The binder covered a largely hydrophobic patch on the biopolymer transporter ExbD from Candidatus Desantisbacteria, where a helix lies beside a strand and polar side chains line the rim. All structures and binding effects described here were predicted by computation, and none was measured.

Target sequence: MITAPLMMQPIMEVKLPKAVTVEGEEKENITVTIAMNGKIAVNEKEVTWGNFPAELTERIKRSTDKFVIIRADENASHGEMLKVMRIARDAGAKKQTIATEQKTK

Starting binder: SEEVLKNFSKPVQKLLREGIPLVEKEFENPSPEAEKKVTKLAKKVKKKTGLSEMEVLAIILILGFQRYMNR

Co-folded model of the target and the binder:
């Protein structure tokens, strides 16, 4: 098994029972949320796309695990996801994953 | 890195792997051509698996990212 960069299989578990809850994130995890209105947040702090790289870099610098979880609204664009992933890589993230919310329908 | 693929049939695994080099290219530089091809792949996998297009896209992006980081 090739585990470096140790990106997990995390998003596939989104469709698995109970593995898709976004609750229970650790306090040291860094969560980037991409919303459909072009808004972006780092943890619970909404930031502009212009400020996002600096905010993410500061959070990664303080983090022991340097693990970035990208929460994507179902309408997040392909380009926005890649932009976040590139910025996180350049900011020093050691691991990244993408999580989607699962809704009961 | 490729353990997620084992959850899928062999034809679906092939489609997901086709996205890996495209995503690697997108990580090097933005590429509208590569983005379009990845989107097309995601739609094909959605039809075969019942996953949402976003879920498939996320799988392909992570697989490609893992390959990119191991270069």
């Amino acid at each position: 098994m090739i585990t470096a960069p140790l990106m997990m299989q995390p998003i596939m578990e989104v469709k698995l029972p109970k593995a898709v809850t976004v609750e229970g994130e650790e306090k040291e995890n860094i969560t980037v949320t991409i919303a459909m209105n072009g808004k972006i947040a780092v943890n619970e702090k909404e930031v502009t796309w212009g400020n996002f790289p600096a905010e993410l870099t500061e959070r990664i610098k303080r983090s022991t695990d340097k693990f970035v979880i990208i929460r994507a609204d179902e309408n997040a664009s392909h380009g926005e996801m890649l932009k976040v992933m590139r910025i996180a890589r350049d900011a020093g993230a050691k691991k990244q994953t993408i999580a989607t919310e699962q809704k009961t329908k | 890195s490729e353990e997620v693929l084992k959850n899928f049939s062999k034809p679906v695994q092939k489609l997901l792997r086709e996205g890996i080099p495209l995503v690697e290219k997108e990580f090097e530089n933005p590429s509208p051509e590569a983005e379009k091809k990845v989107t097309k792949l995601a739609k094909k996998v959605k039809k075969k698996t019942g996953l949402s297009e976003m879920e498939v896209l996320a799988i392909i992006l992570i697989l490609g990212f893992q390959r990119y980081m191991n270069r």

The binder's second helix set Glu26 and Phe27 against the target helix that carries His78, Met81, Leu82, Met85, Arg86 and Arg89. Its fourth helix spanned that helix and the target strand around Ile98. The binder had 71 residues, so higher numbers always denote the target. Each variant was built from and compared with the reference, the best design so far, initially the starting binder.

## Variant 1: E3F+F8Y+F27W+M54W

Binder Phe27 touched target Leu82, Met85, Arg86 and Arg89, and Met54 touched Ala76 and Met81; positions 3 and 8 made no lasting contact. The variant ranked worse. Trp54 reached further, hydrogen-bonding to the backbone of Asp73 and Glu74, but the binder shifted and lost contacts with His78, perhaps to accommodate the larger rings.

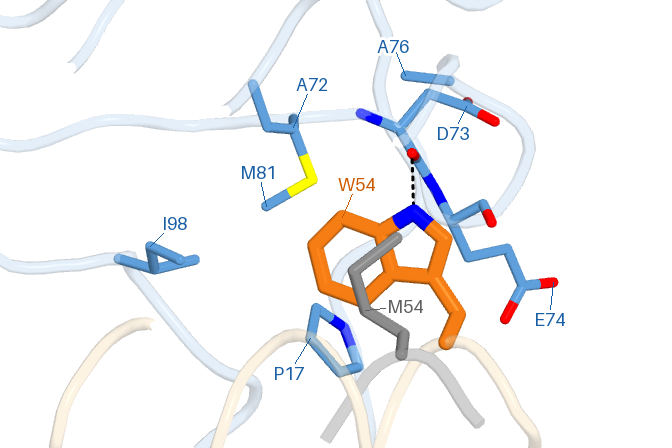
M54W near target Asp73, Glu74 and Met81, with the old side chain gray, the new one orange and target residues blue. Dashes in these pictures mark polar contacts in a single prediction; the discussion ignores those that don't recur across predictions.

## Variant 2: F8Y+L57P

Binder Leu57 rested against target His78, while Phe8 lay outside the interface. Predicted binding was far worse, and no reliable pose emerged. Proline lacks a backbone amide hydrogen and probably disrupted the fourth helix.

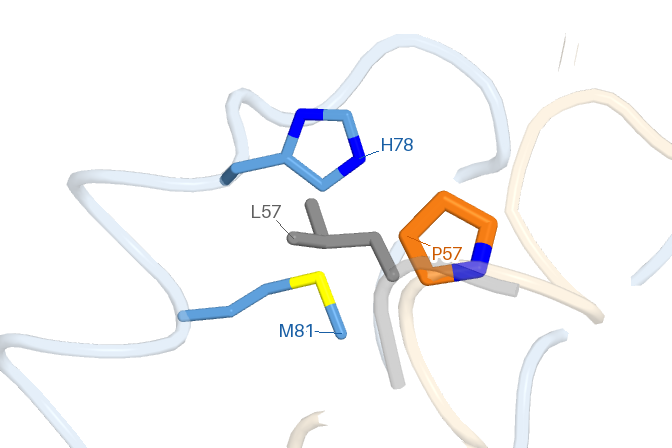
L57P beside target His78 and Met81.

## Variant 3: F8W+E26F+F27Y+N70M

Binder Glu26 hydrogen-bonded to target His78 and, like Phe27, touched Leu82; positions 8 and 70 had no steady partner. This was expected to be a far weaker binder. It could not be placed confidently, though phenylalanine's inability to form that hydrogen bond may have mattered.

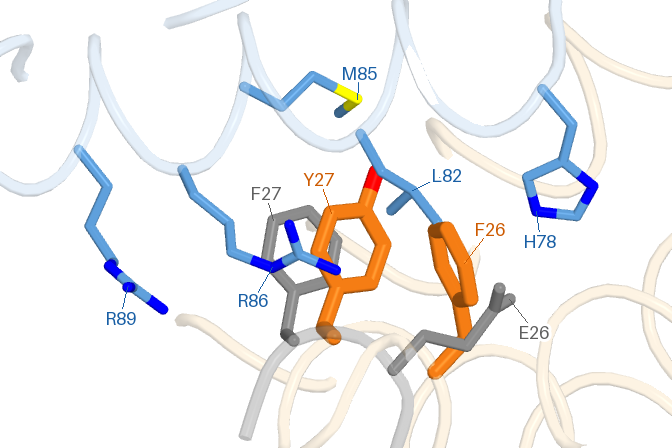
F27Y and E26F, overlaid on the reference pose, near target His78, Leu82 and Arg86.

## Variant 4: F27G+L57P+L61A+N70Y

Binder Phe27, Leu57 and Leu61 all covered the target helix, with Leu61 also reaching Ile98; Asn70 stood clear. The variant ranked far worse and had no dependable pose. Stripping hydrophobic side chains while putting proline into a helix plausibly damaged both interface and fold.

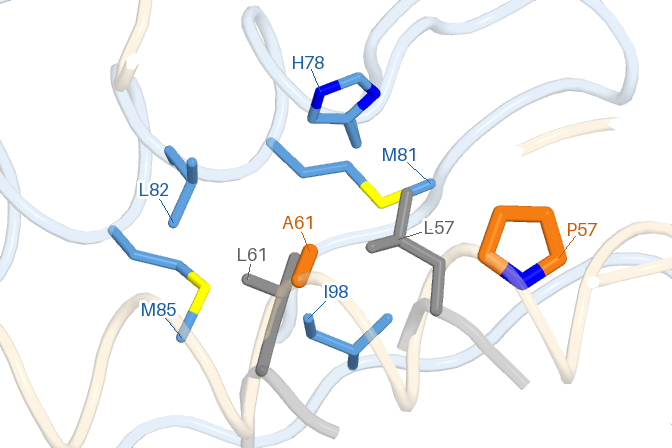
L61A and L57P facing target His78, Met81, Met85 and Ile98.

## Variant 5: F27H+F65A

Both binder phenylalanines touched target Met85, and Phe65 also met Gln96. The pair of substitutions was expected to reduce affinity greatly. The pose was uncertain, but losing nonpolar cover around Met85 was a likely cause.

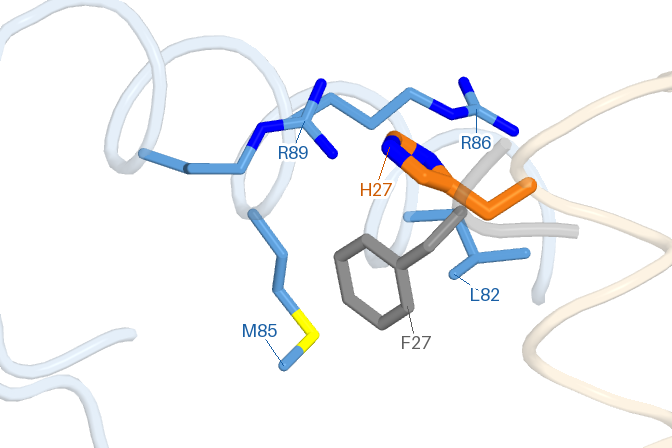
F27H, overlaid on the reference pose, near target Leu82, Met85, Arg86 and Arg89.

## Variant 6: E26M+T39V

Binder Glu26 contacted target His78, Leu82 and Arg86, whereas Thr39 only grazed His78. The variant was predicted to bind worse. Met26 retained just Leu82, and in the shifted pose binder Glu35 and Val38 also left His78, suggesting that the glutamate had helped position the binder.

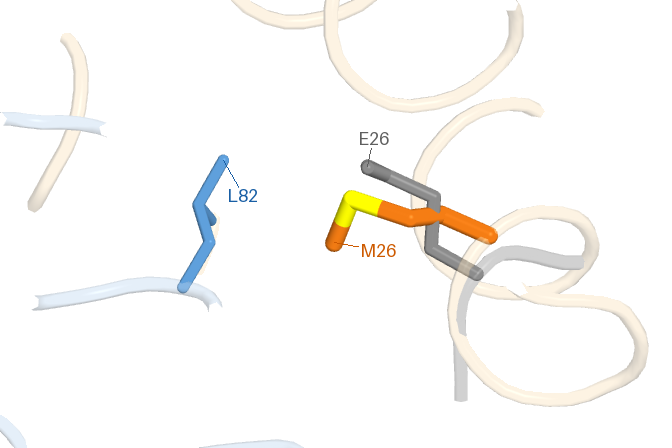
E26M beside target Leu82, with the old binder overlaid on the new pose.

## Variant 7: F8V+E26D+F27Y+L57M

Binder Glu26 and Leu57 met target His78, Phe27 lay along the same target helix, and Phe8 had no partner. The combination ranked worse. Asp26 kept the His78 hydrogen bond, Met57 still touched His78, and Tyr27 moved from Leu82 toward Arg89. These modest changes did not clearly explain the result.

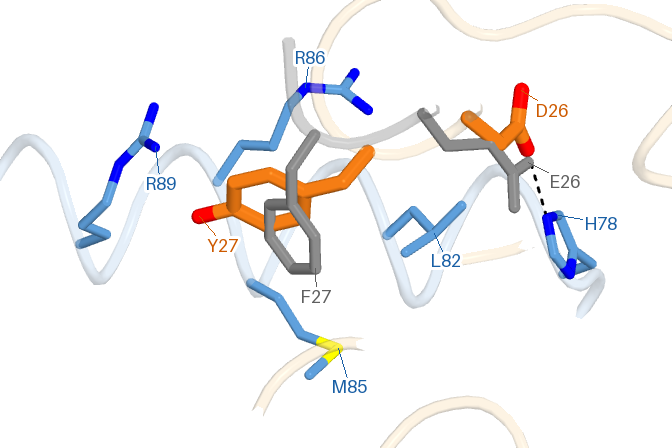
F27Y and E26D against target His78, Leu82, Arg86 and Arg89.

## Variant 8: M54V+V56T

Binder Met54 lay against target Ala76 and Met81; Val56 made no lasting contact. This variant ranked far better and became the reference. Val54 touched Glu74, Met81 and Thr100, and the binder resettled, adding contacts from Phe27 and Pro30 to Arg86. Thr56 remained outside the interface. A compact valine may have allowed closer seating, although neither substitution was tested alone.

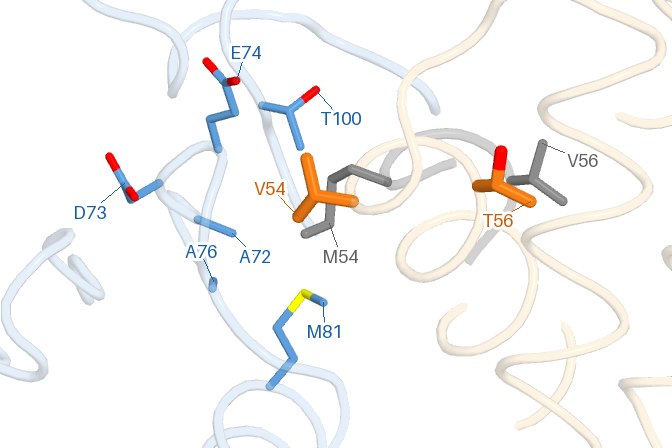
M54V and V56T, with target Glu74, Ala76, Met81 and Thr100.

## Variant 9: V54L+A58M

Binder Val54 sat among target Glu74, Met81 and Thr100, and Ala58 faced Ile98. Enlarging both was expected to reduce affinity sharply. Leu54 kept only Glu74, Met58 spread onto Met81 and Thr100, and Leu61 lost Ile98. The extra bulk probably pushed the fourth helix out of place.

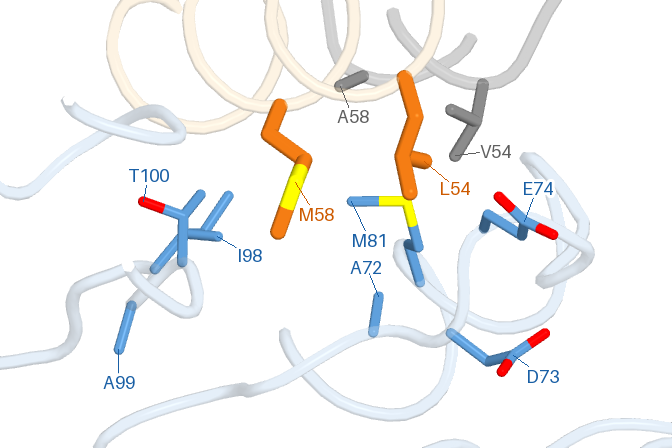
V54L and A58M near target Glu74, Met81, Ile98 and Thr100.

## Variant 10: P30S+M69W

Pro30, in a binder loop, leaned on target Leu82 and Arg86, while binder Met69 had no steady contact. A much weaker binder was predicted. Ser30 lost both partners, and Trp69 reached Arg89. Proline may have supplied both packing and loop rigidity, though the tryptophan could also have hurt.

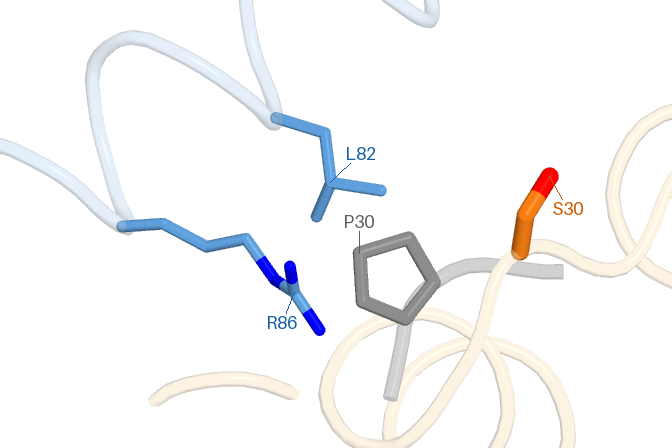
P30S beside target Leu82 and Arg86.

## Variant 11: P30Y+V38H

Binder Pro30 touched target Leu82 and Arg86, and Val38 touched His78. The variant ranked worse. His38 preserved its contact, but Tyr30 held only Leu82, again suggesting that proline suited this loop.

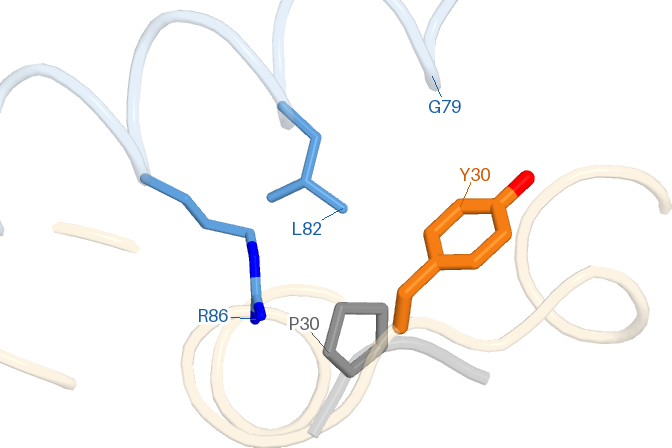
P30Y near target Gly79, Leu82 and Arg86.

## Variant 12: E55Q+I62T

Along the target strand, binder Glu55 met Thr100, and Ile62 met Thr97 and Ile98. These substitutions were expected to enhance affinity and were carried forward. Gln55 retained Thr100, Thr62 hydrogen-bonded to the Ile98 backbone, and Phe65 gained Arg89. An exposed strand backbone offers polar partners, which may explain why a small hydroxyl-bearing residue fitted here.

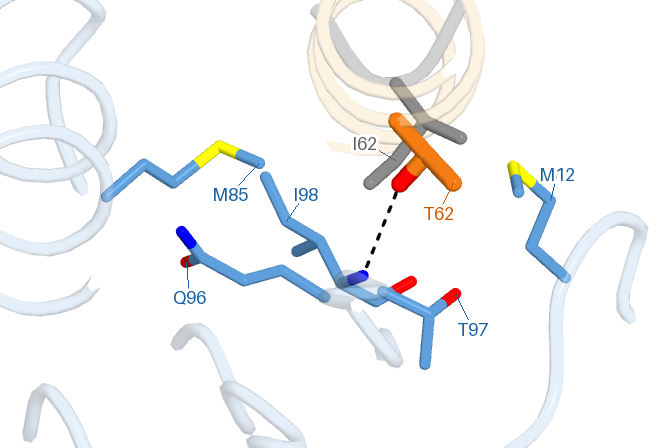
I62T beside target Gln96, Thr97 and Ile98.

## Variant 13: F8D+E35N+V38T+F65N

Binder Glu35 and Val38 touched target His78, Phe65 covered Met85, Arg89, Lys95 and Gln96, and Phe8 stood apart. The variant was predicted to bind far worse. Thr38 gained a hydrogen bond to His78, but Asn35 only brushed the target and Asn65 lost contact as the pose moved. Losing the aromatic ring was a likely contributor.

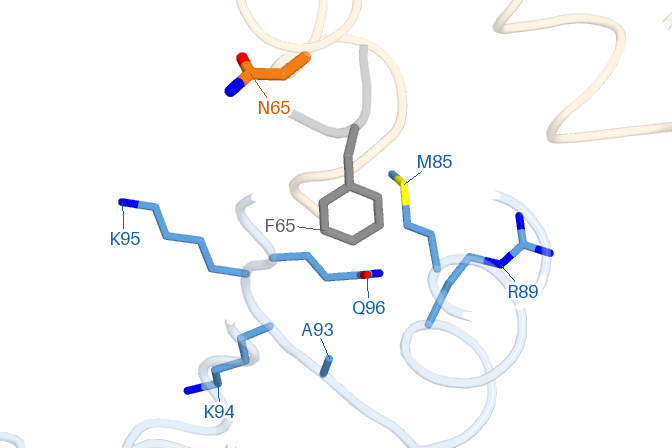
F65N near target Met85, Arg89, Lys95 and Gln96.

## Variant 14: G19A+K36R+K48E+L63V

None of these four binder residues engaged the target steadily. The ranking was essentially unchanged, and the reference stayed. The replacements made no lasting contact either, consistent with some tolerance away from the interface.

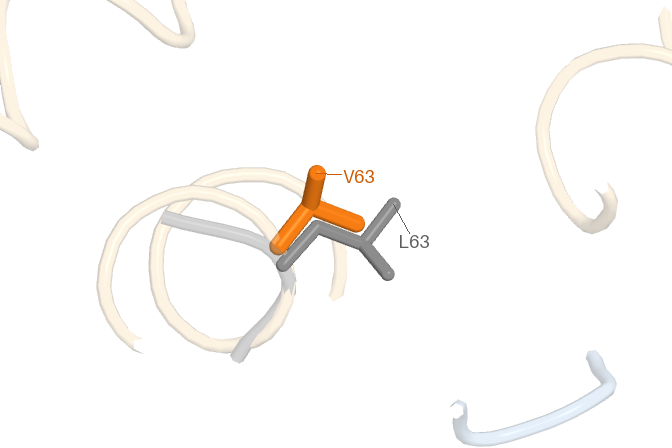
L63V, with no target residue near enough to be drawn.

## Variant 15: N7Q+E24V+E28D+L57H

Binder Leu57 touched target His78 and Met81, and the Glu28 backbone hydrogen-bonded to Arg86; positions 7 and 24 were uninvolved. Expected to be a stronger binder, this variant became the reference. Asp28 added a salt bridge to Arg89, and His57 hydrogen-bonded to His78, which gained packing from binder Glu26 and Leu61 but lost Val38. Either new polar pairing could have helped.

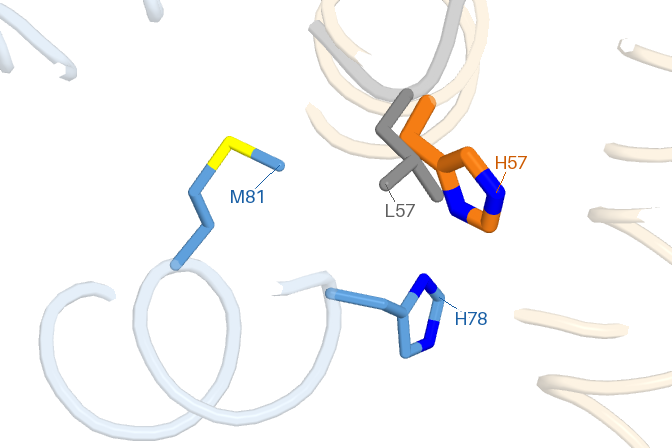
L57H beside target His78 and Met81.

## Variant 16: Q55S+L61E

Binder Gln55 touched target Thr100, and Leu61 nestled among His78, Met81 and Ile98. Predicted affinity fell steeply. Ser55 scarcely reached the target. Glu61 hydrogen-bonded to His78 and touched Met85, but the binder shifted and Glu26 lost His78. Placing a charge in this hydrophobic center probably cost more than the new bond returned.

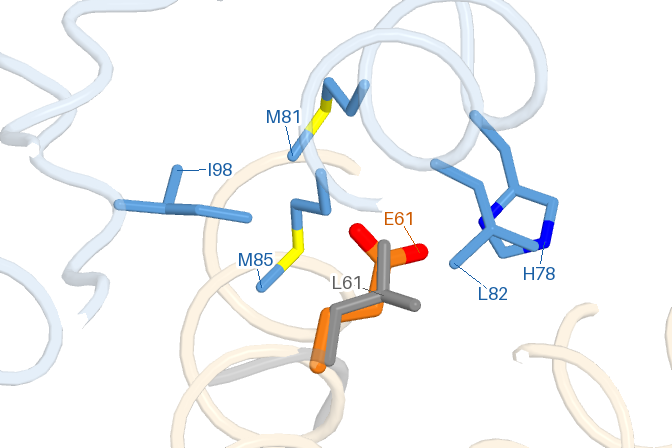
L61E among target His78, Met81, Met85 and Ile98, with the old binder overlaid on the new pose.

## Variant 17: A58M+T62K

Binder Ala58 touched target Ile98, whose backbone hydrogen-bonded with Thr62. The variant ranked worse. Lys62 lost that bond, and although Met58 added Met81 and Thr100, binder Val54, Leu61 and Phe65 each lost a partner. As in variant 9, methionine may have wedged the surfaces apart.

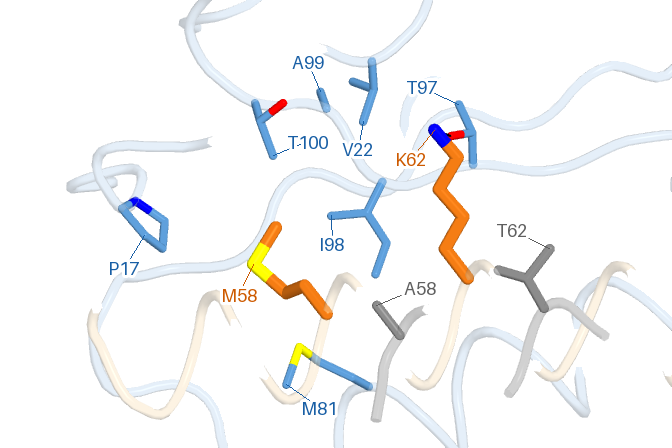
A58M and T62K near target Met81, Thr97, Ile98 and Thr100.

## The final design and the target's preferences

The best design was variant 15, which carried M54V+V56T, E55Q+I62T and N7Q+E24V+E28D+L57H. It ranked far better than the start, and its interface was confidently predicted.

Final binder: SEEVLKQFSKPVQKLLREGIPLVVKEFDNPSPEAEKKVTKLAKKVKKKTGLSEVQTHAIILTLGFQRYMNR

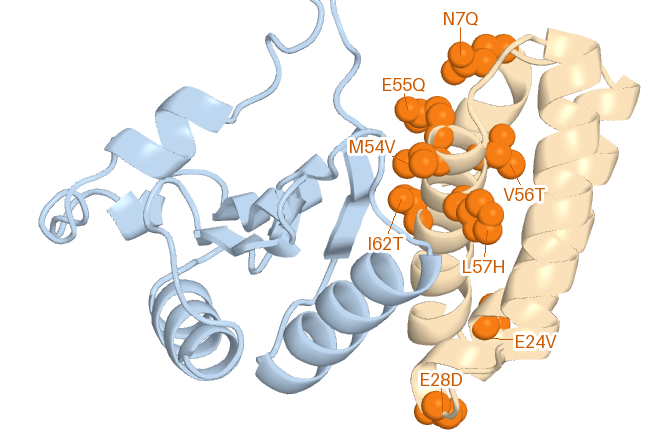
The final complex, with the target pale blue, the binder pale orange and side chains that differ from the start as orange spheres.

Because substitutions always came in groups, preferences at single positions remained inferences. The predictions favored a hydrophobic center, with binder Phe27, Leu61 and Phe65 covering target Met81, Leu82, Met85 and Ile98, and Pro30 resting on Leu82 and Arg86. Toward the target strand they favored compact side chains: Val54, Ala58 and a Thr62 able to hydrogen-bond to the backbone. At the rim they favored polar partners, binder Glu26 and His57 for target His78, and Asp28 for Arg89.

The predictions disfavored variants with bulk at binder positions 54 or 58, proline at 57, charge at 61, or replacements for Phe27, Pro30 or Phe65. Added contacts often failed to help when established ones were displaced.